# Nanobody design against Macrococcus Rho termination protein

The target is Rho termination protein from Macrococcus: MAKTKLTGTVLTYWEDLQDNDRAYNMRDTFPHAEVGYEVTDERMHELASKHNKRGQKLININESAEETEEVTDPYADLTVTELKELAKERELEGYSKLNREDLIALLEK

The starting nanobody, numbered sequentially along its chain: QVQLVESGGGLVQPGGSLRLSCAASGFKFRLYNMTWVRQAPGKGPEWIAVIYLNGQIRRTDSTKGRFTISRDNAKNTLYLQMTSLKPEDTALYYCAKNYRSYNPHDIDYRGPGTQVTVSS

Backbone model:
């Protein structure tokens, strides 16, 4: 059994019984980075089909992107002012006194 | 209100090239990841590429490096440069705005699309 190289985008809330009931919310990435079992291509396609125990599509399988050599934080070049500007555009509240780390956490919540 | 308007599609022979454009308005373009998605007749949507707000890119292996996503923040415009086009690239191509930045598939809005047809 080979570990999948595929990823998927979660379509609805569900819990993965094979991974100690790990919860997935809509738009999460499947498999989770710390998934506790070897996820196969077959498992990915099962979850992306109606032919699973839930009877509904749980994920959309993403096409693989070409890997970049460098993984960097997409926010790295934004100032705190720009991060607050983004929070304001999204109509979030409570950001005015947050430090950079907490601002990014709010934007990704 | 968010608006995304794609252009540059058309009929092209196999081996040809096209550059798609997407004019964006109603949001601060430079602060968001942007994505191209395509949909061939009778098939589901296929994610093609994302360009992050910091300029990093990811793209699907299925196009084997023939498509390059780019952006011009001064013009609020997203691009997809397509080369070595094949009949299987025939699809409606959508520009999409992402919401959160860490998940490259977190699409918020998409435009009406531009048709690309690759045929002899």
């Amino acid at each position: 059994m080979a570990k999948t190289k595929l990823t998927g985008t979660v379509l609805t809330y569900w819990e993965d019984l094979q991974d100690n009931d790990r919860a997935y919310n809509m738009r999460d990435t499947f498999p989770h980075a710390e998934v506790g079992y070897e996820v196969t291509d077959e498992r990915m396609h099962e979850l992306a089909s109606k032919h699973n125990k839930r009877g509904q599509k749980l994920i959309n399988i993403n096409e693989s992107a070409e890997e970049t050599e460098e993984v960097t934080d997409p926010y790295a070049d934004l100032t705190v002012t720009e991060l607050k500007e983004l929070a304001k555009e999204r109509e979030l509240e409570g950001y005015s006194k947050l430090n950079r780390e907490d601002l990014i956490a709010l934007l990704e919540k | 209100q968010v608006q995304l308007v794609e252009s540059g599609g058309g009929l092209v022979q196999p081996g040809g090239s096209l550059r798609l454009s997407c004019a964006a308005s109603g949001f601060k373009f430079r602060l968001y990841n942007m994505t191209w998605v395509r949909q061939a007749p009778g098939k589901g949507p296929e994610w093609i590429a994302v360009i992050y707000l910091n300029g990093q890119i990811r793209r699907t292996d299925s196009t084997k490096g023939r498509f390059t996503i780019s952006r011009d923040n001064a013009k609020n415009t997203l691009y997809l440069q397509m080369t070595s086009l094949k009949p299987e690239d025939t699809a409606l191509y959508y520009c999409a705005k992402n919401y959160r930045s860490y998940n490259p598939h977190d699409i918020d809005y998409r435009g009406p699309g531009t048709q690309v047809t690759v045929s002899s």

All structures and outcomes here reflect how a computer model sees the interface, and none comes from an experiment.

1. Q: The starting design is the current lead, and its R30, in the CDR1 loop, forms salt bridges with target E82 and E85. What does the replacement R30K do? A: It is predicted to diminish binding sharply. K30 only grazes target E82, the binder shifts, and binder N54 loses its hydrogen bond to the target D73 backbone. Lysine keeps the positive charge, so arginine's longer reach and broad guanidinium group probably matter here.

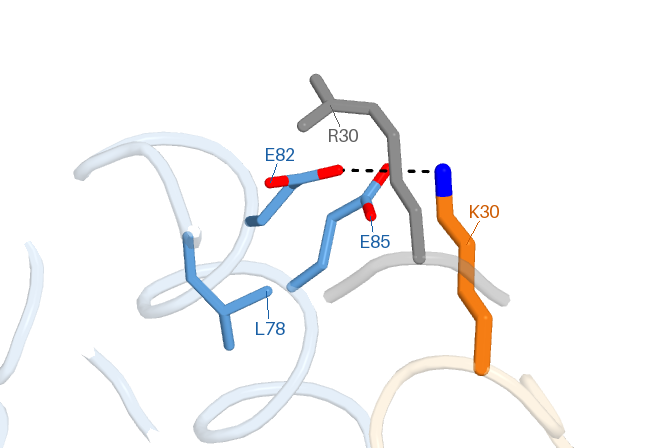
Binder R30K is shown with target L78, E82 and E85, with the old side chain in gray, the new one in orange and target residues in blue. These views use one predicted model apiece and draw its polar contacts as dashes; the discussion ignores those that don't recur across predictions.

2. Q: Binder R59, in CDR2, has no steady contact with the target. How does the mutant R59N fare? A: The modelled interface deteriorates badly. The binder can no longer be placed with confidence, which direct contacts do not explain. Losing a positive charge may weaken attraction to this acidic site.

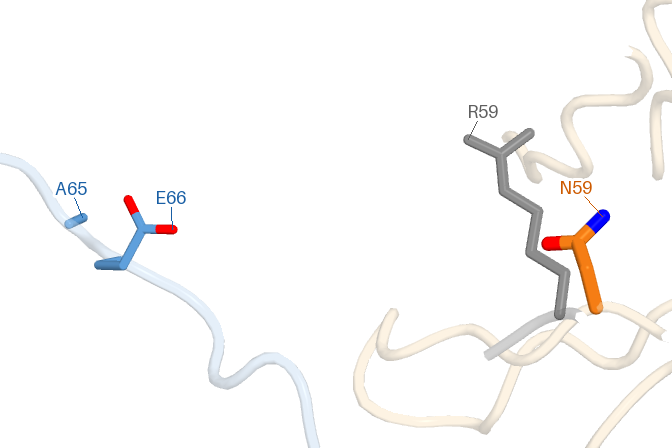
Binder R59N is shown with target A65 and E66.

3. Q: Binder L53, in CDR2, rests against target P74 and L78. What follows from L53I? A: Predicted affinity is far lower, and no reliable binding arrangement emerges. Isoleucine is just as large and similarly hydrophobic but branches nearer the backbone, suggesting that this patch is sensitive to shape.

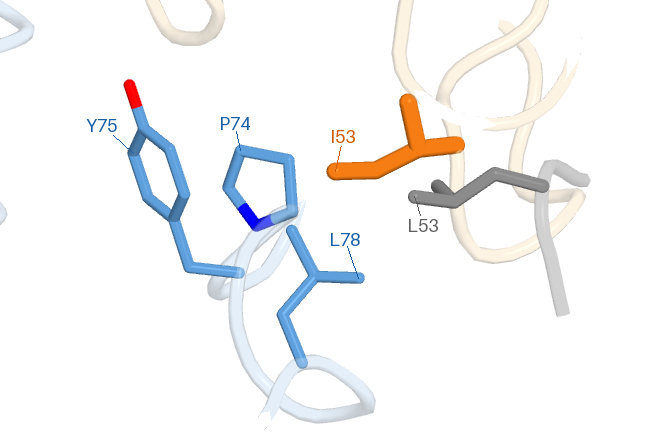
Binder L53I appears beside target P74, Y75 and L78.

4. Q: What happens when binder R30, the CDR1 partner in salt bridges with target E82 and E85, undergoes the replacement R30H? A: This mutant is far inferior by the score, and its position on the target is uncertain. Histidine is shorter and mostly uncharged at neutral pH. Together with R30K, this suggests that the glutamates call for both arginine's charge and its geometry.

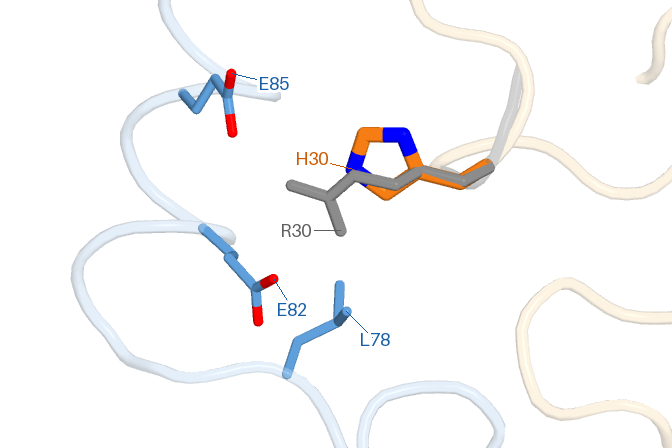
Binder R30H is laid onto the earlier design's pose, with target L78, E82 and E85.

5. Q: Binder S101, in CDR3, lies against target P74 and Y75, hydrogen-bonds to Y75, and bonds through its backbone to target E108. How does S101H compare? A: It is expected to hurt binding. H101 keeps those contacts and adds packing with target L86 and a hydrogen bond to target R90. However, binder L31 loses target L78, and binder N54 loses target D73 and P74. The larger ring seems to gain its contacts at the other loops' expense.

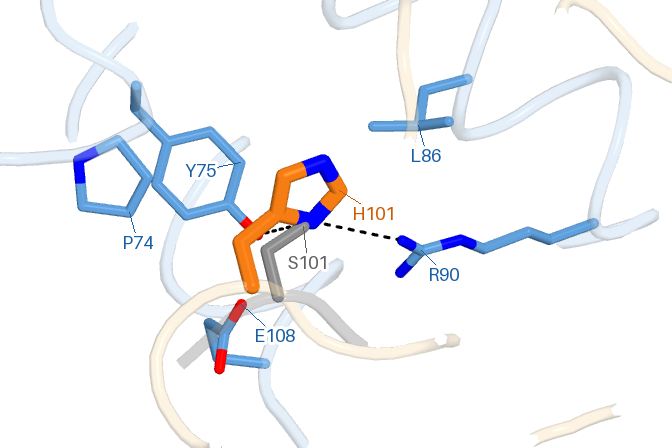
Binder S101H is drawn among target P74, Y75, L86, R90 and E108.

6. Q: Binder R100, in CDR3, leans on target E108 and hydrogen-bonds to the target K109 backbone. What is the effect of R100T? A: Predicted affinity falls far below that of the current lead, with no dependable model of the complex. Short, neutral threonine probably cannot supply the reach or charge that suits this end of the target.

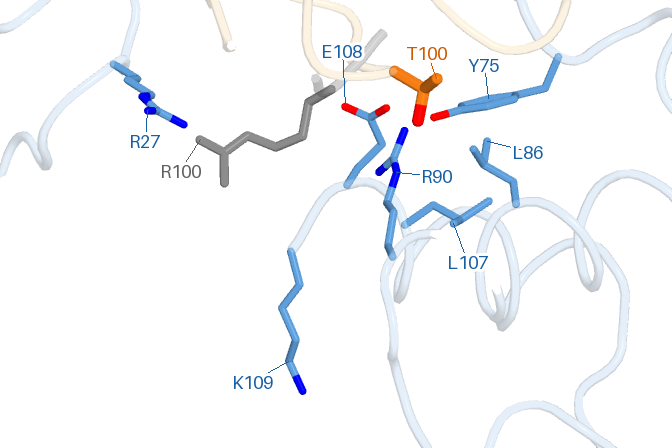
Binder R100T is overlaid on the earlier design's pose, with target residues including R90, E108 and K109.

7. Q: Binder R58, in CDR2, makes no consistent target contact. What comes of R58I? A: The replacement is predicted to diminish binding greatly, leaving the binder's placement unresolved. No lost contact accounts for this. As with R59N, reduced positive charge is a possible cause, as is a change in how the loop is supported.

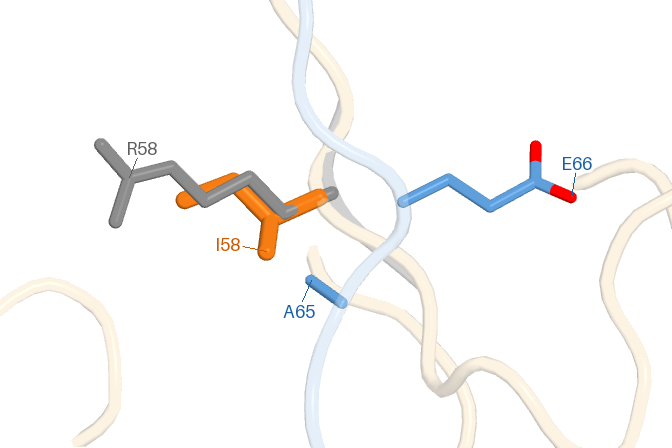
Binder R58I is laid onto the earlier design's pose, with target A65 and E66.

8. Q: Binder N54, in CDR2, touches target P74 and hydrogen-bonds to the target D73 backbone. How does the interface respond to N54E? A: The modelled interface deteriorates severely, and no convincing fit is found. Charged glutamate lacks asparagine's side-chain hydrogen bond donor, and nearby target D73 and D77 may repel it.

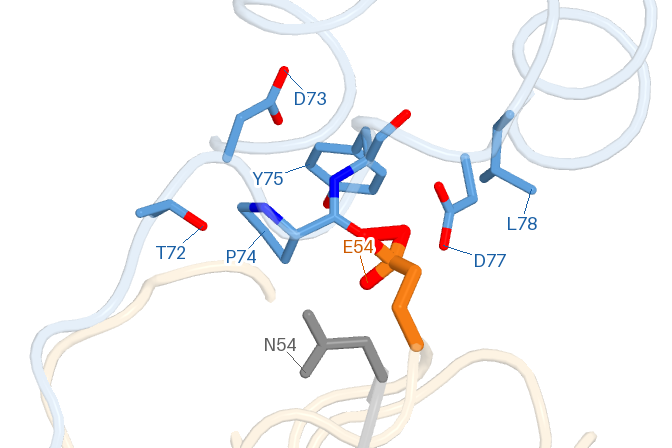
Binder N54E is shown with target residues including D73, P74 and D77.

9. Q: Binder S101 in CDR3 contacts target P74, Y75 and E108. Where does the mutant S101N stand? A: By the score, it is far inferior to the current lead, and its contacts cannot be assigned reliably. Both asparagine and histidine can form hydrogen bonds, so serine's small size is a plausible reason for its advantage over them.

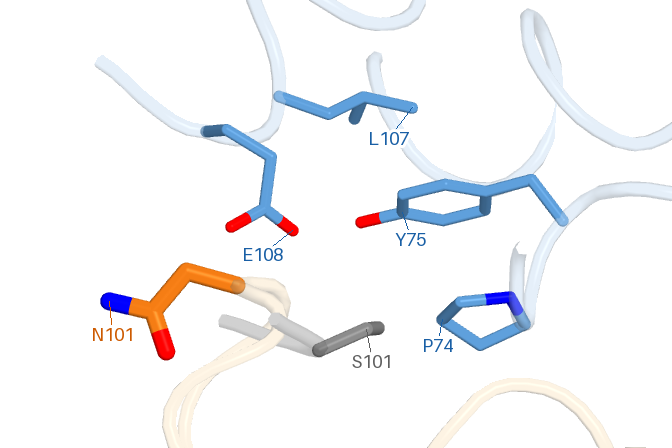
Binder S101N is overlaid on the earlier design's pose, with target P74, Y75, L107 and E108.

10. Q: Binder Y102, in CDR3, nestles against target P74, Y75, I104 and E108, and its backbone hydrogen-bonds to E108. What does Y102R bring? A: It is expected to hurt binding badly, and the model settles on no clear arrangement. Although arginine could pair with a glutamate, much of this patch is nonpolar and probably suits an aromatic ring better.

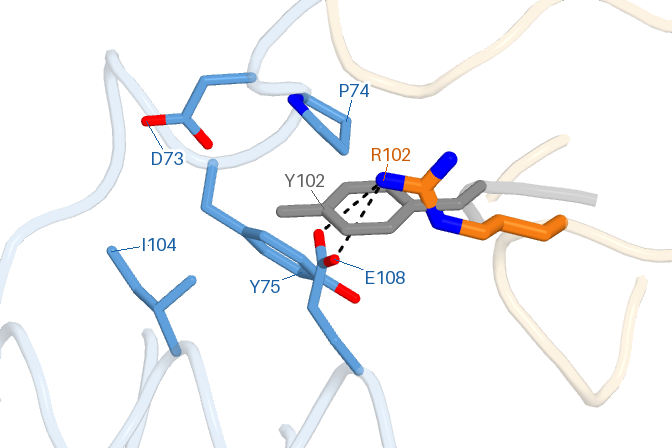
Binder Y102R appears with target D73, P74, Y75, I104 and E108.

11. Q: Binder R100 in CDR3 meets target E108 and the K109 backbone. How does R100H perform? A: Predicted affinity is much lower, with no trustworthy placement of the binder. Histidine and threonine both give up length and a dependable positive charge, so either property, or both, may be needed here.

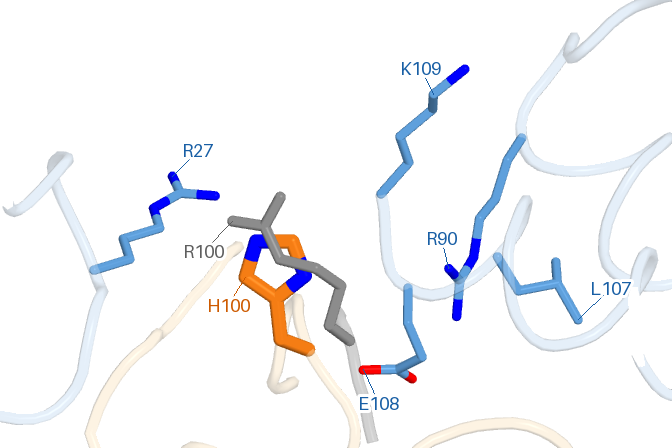
Binder R100H is laid onto the earlier design's pose, with target residues including R90, E108 and K109.

12. Q: Binder K28, in CDR1, lies along target E85 and E89, forms a salt bridge with E85, and hydrogen-bonds through its backbone to E89. What does K28T do? A: It is predicted to boost binding, and this mutant becomes the current lead. T28 keeps the backbone bond and adds a side-chain hydrogen bond to target E89. The salt bridge goes, the binder shifts, and binder N54 loses its bond to the target D73 backbone. A short hydroxyl side chain may hold E89 precisely enough to outweigh a flexible lysine's charge pairing.

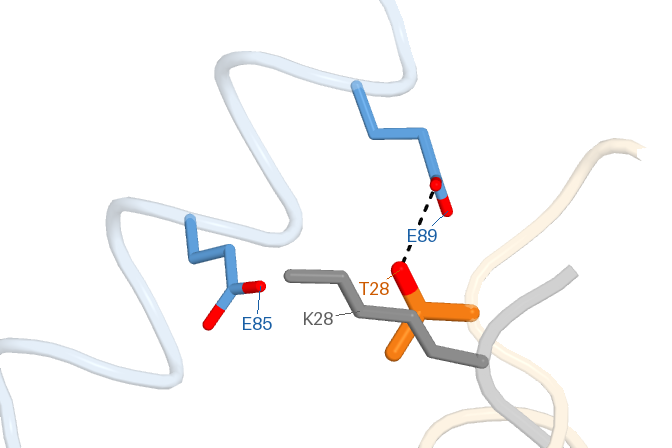
Binder K28T is shown with target E85 and E89.

13. Q: With K28T in place, binder Y102 in CDR3 touches target P74, Y75 and E108 and keeps its backbone bond to E108. How does Y102R fare in this setting? A: The modelled interface deteriorates drastically, and the binding geometry is again uncertain. The change in CDR1 apparently does nothing to relax the preference for a ring here.

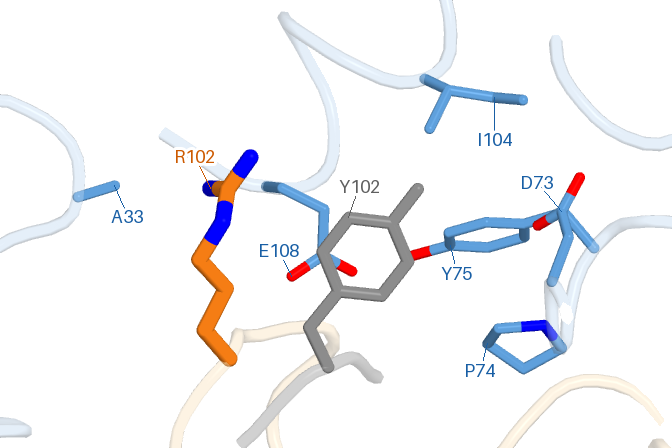
Binder Y102R is overlaid on the earlier design's pose, with target residues including P74, Y75, I104 and E108.

14. Q: Binder Y32, in CDR1, presses against target L86 and E89 and hydrogen-bonds to E89. What follows from Y32L? A: The mutant is far inferior by the score and yields no reliable complex. Leucine remains hydrophobic but lacks the ring and hydroxyl that probably let tyrosine serve a nonpolar and an acidic neighbor at once.

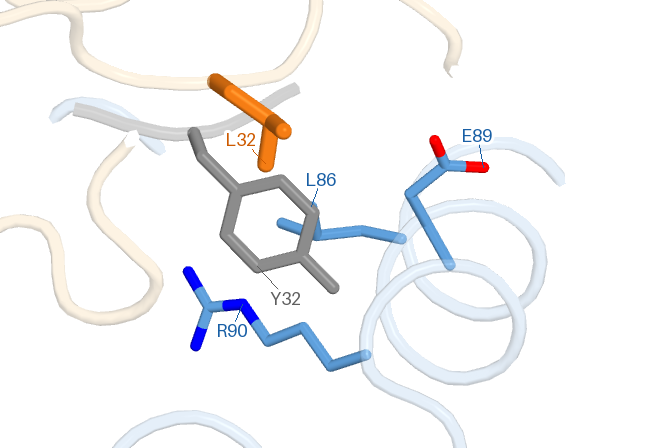
Binder Y32L appears beside target L86, E89 and R90.

15. Q: Binder L31, in CDR1, sits against target L78 and L86. What is the effect of L31Y? A: Predicted affinity is higher, so L31Y joins K28T in the current lead. Y31 retains the leucine contacts, extends to target E82 and E85, and hydrogen-bonds to E85. As the binder shifts, its L53 gains packing with target Y75, while its Y32 loses packing with target E89. Tyrosine likely suits this spot because its ring covers the hydrophobic patch while its hydroxyl reaches the acidic rim.

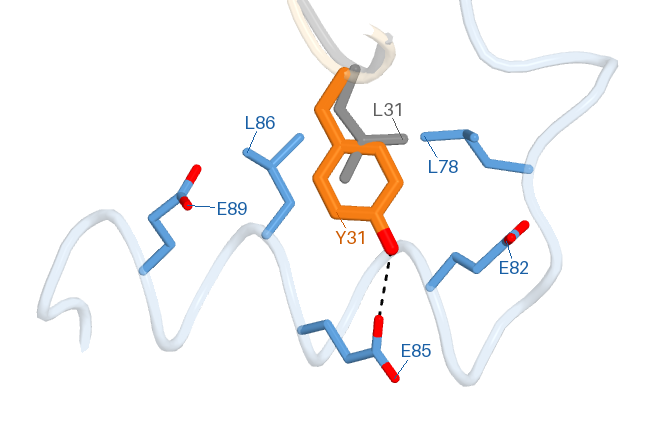
Binder L31Y is shown with target L78, E82, E85, L86 and E89, with the old binder laid onto the new pose.

16. Q: Binder Y102 in CDR3 still rests on target P74, Y75 and E108. What happens with Y102I? A: The replacement is expected to hurt binding greatly. I102 keeps the packing and backbone bond with target E108 but loses P74 and Y75. The binder moves, its Q56 gaining a hydrogen bond to target T72 and its R58 meeting target V71. Hydrophobic character alone seems insufficient, and the arginine and isoleucine results both point toward tyrosine's broad, flat ring.

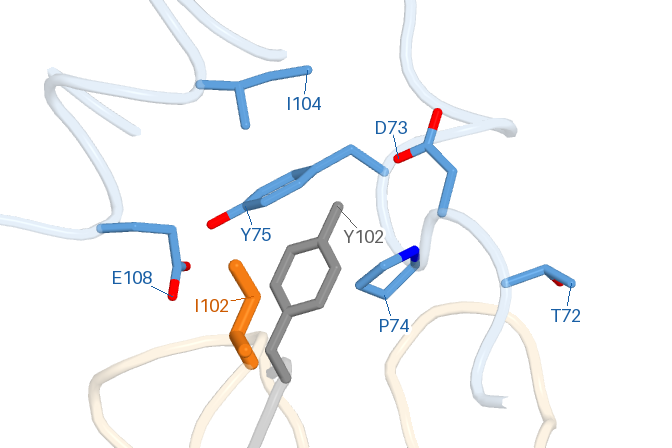
Binder Y102I is drawn with target residues including T72, P74, Y75 and E108.

17. Q: Binder I107, in CDR3, has no lasting contact with the target. How does I107L compare? A: Predicted affinity is essentially unchanged, and the current lead keeps I107. The binder's position shifts, but its L107 makes no steady contact either, which may be why a similar side chain is tolerated.

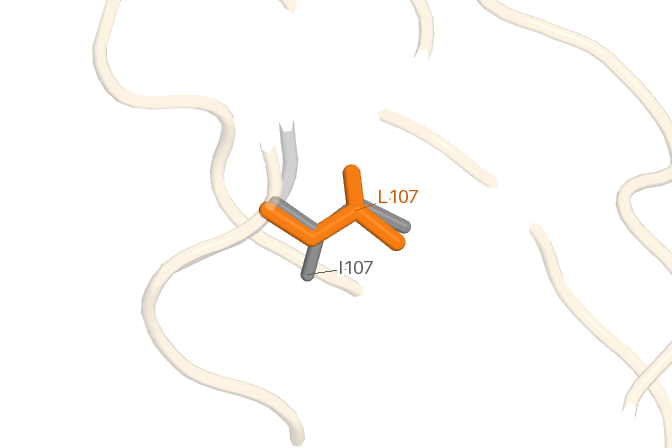
Binder I107L is shown with the old binder laid onto the new pose and no target residue near enough to draw.

18. Q: Binder Y52, in CDR2, touches target P74 in the starting design and target V71 in the current lead. What comes of Y52P? A: It is predicted to diminish binding steeply, and the binder has no well-defined place on the target. Proline removes the aromatic surface and constrains the backbone, so it may also disturb neighboring binder L53 and N54.

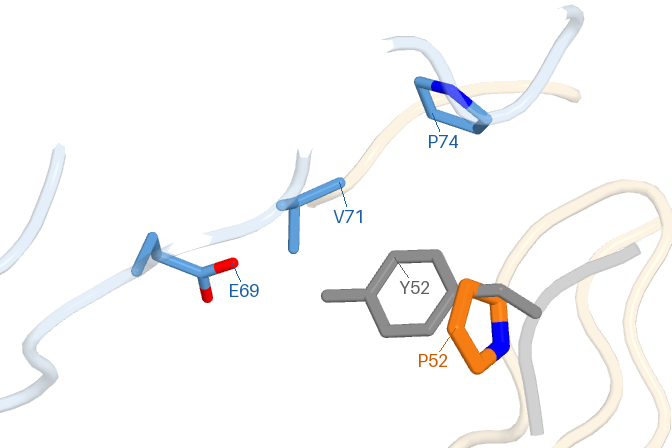
Binder Y52P is laid onto the earlier design's pose, with target E69, V71 and P74.

The best design overall carries K28T and L31Y, has a confidently modelled interface, and is superior to the start by the score: QVQLVESGGGLVQPGGSLRLSCAASGFTFRYYNMTWVRQAPGKGPEWIAVIYLNGQIRRTDSTKGRFTISRDNAKNTLYLQMTSLKPEDTALYYCAKNYRSYNPHDIDYRGPGTQVTVSS

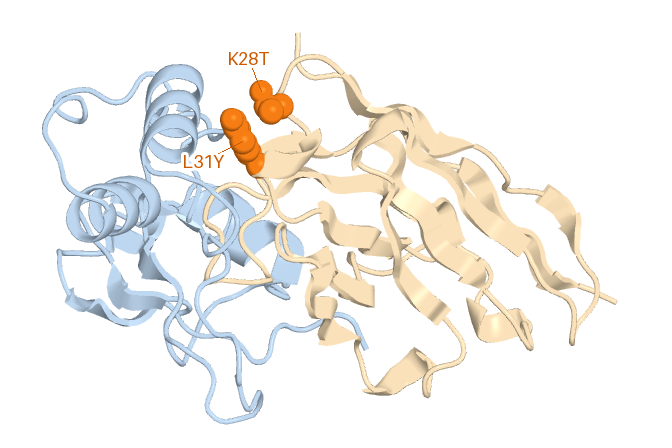
The whole final complex is shown with the target in pale blue, the binder in pale orange, and the K28T and L31Y side chains as orange spheres.

What does this target want from a binder? The predictions favor side chains that cover its nonpolar patches while offering hydrogen bonds or positive charge to the surrounding glutamates. In CDR1, that means threonine at 28 bonding to target E89, and tyrosines at 31 and 32 covering target L86 and bonding to E85 and E89, respectively. Arginine is preferred at binder position 30, where it retains a salt bridge with target E82.

Around target P74 and Y75, the predictions favor a close match in shape: leucine at binder position 53, neutral asparagine at 54, small serine at 101 and tyrosine at 102, with binder Y52 reaching target V71. Binder R100 lies against target E108, which also takes hydrogen bonds from the backbone of binder S101 and Y102. Binder Y99 contacts target R90, though no mutant tests its importance.

The predictions argue against enlarging binder S101, placing an acid at 54, putting proline at 52, or removing the rings at 32 and 102. They also favor keeping the binder's arginines at 30 and 100, and even those at 58 and 59, which lack steady contacts in the best design. Chemical similarity is no guarantee at this interface, since R30K and L53I both carry a large cost in predicted binding.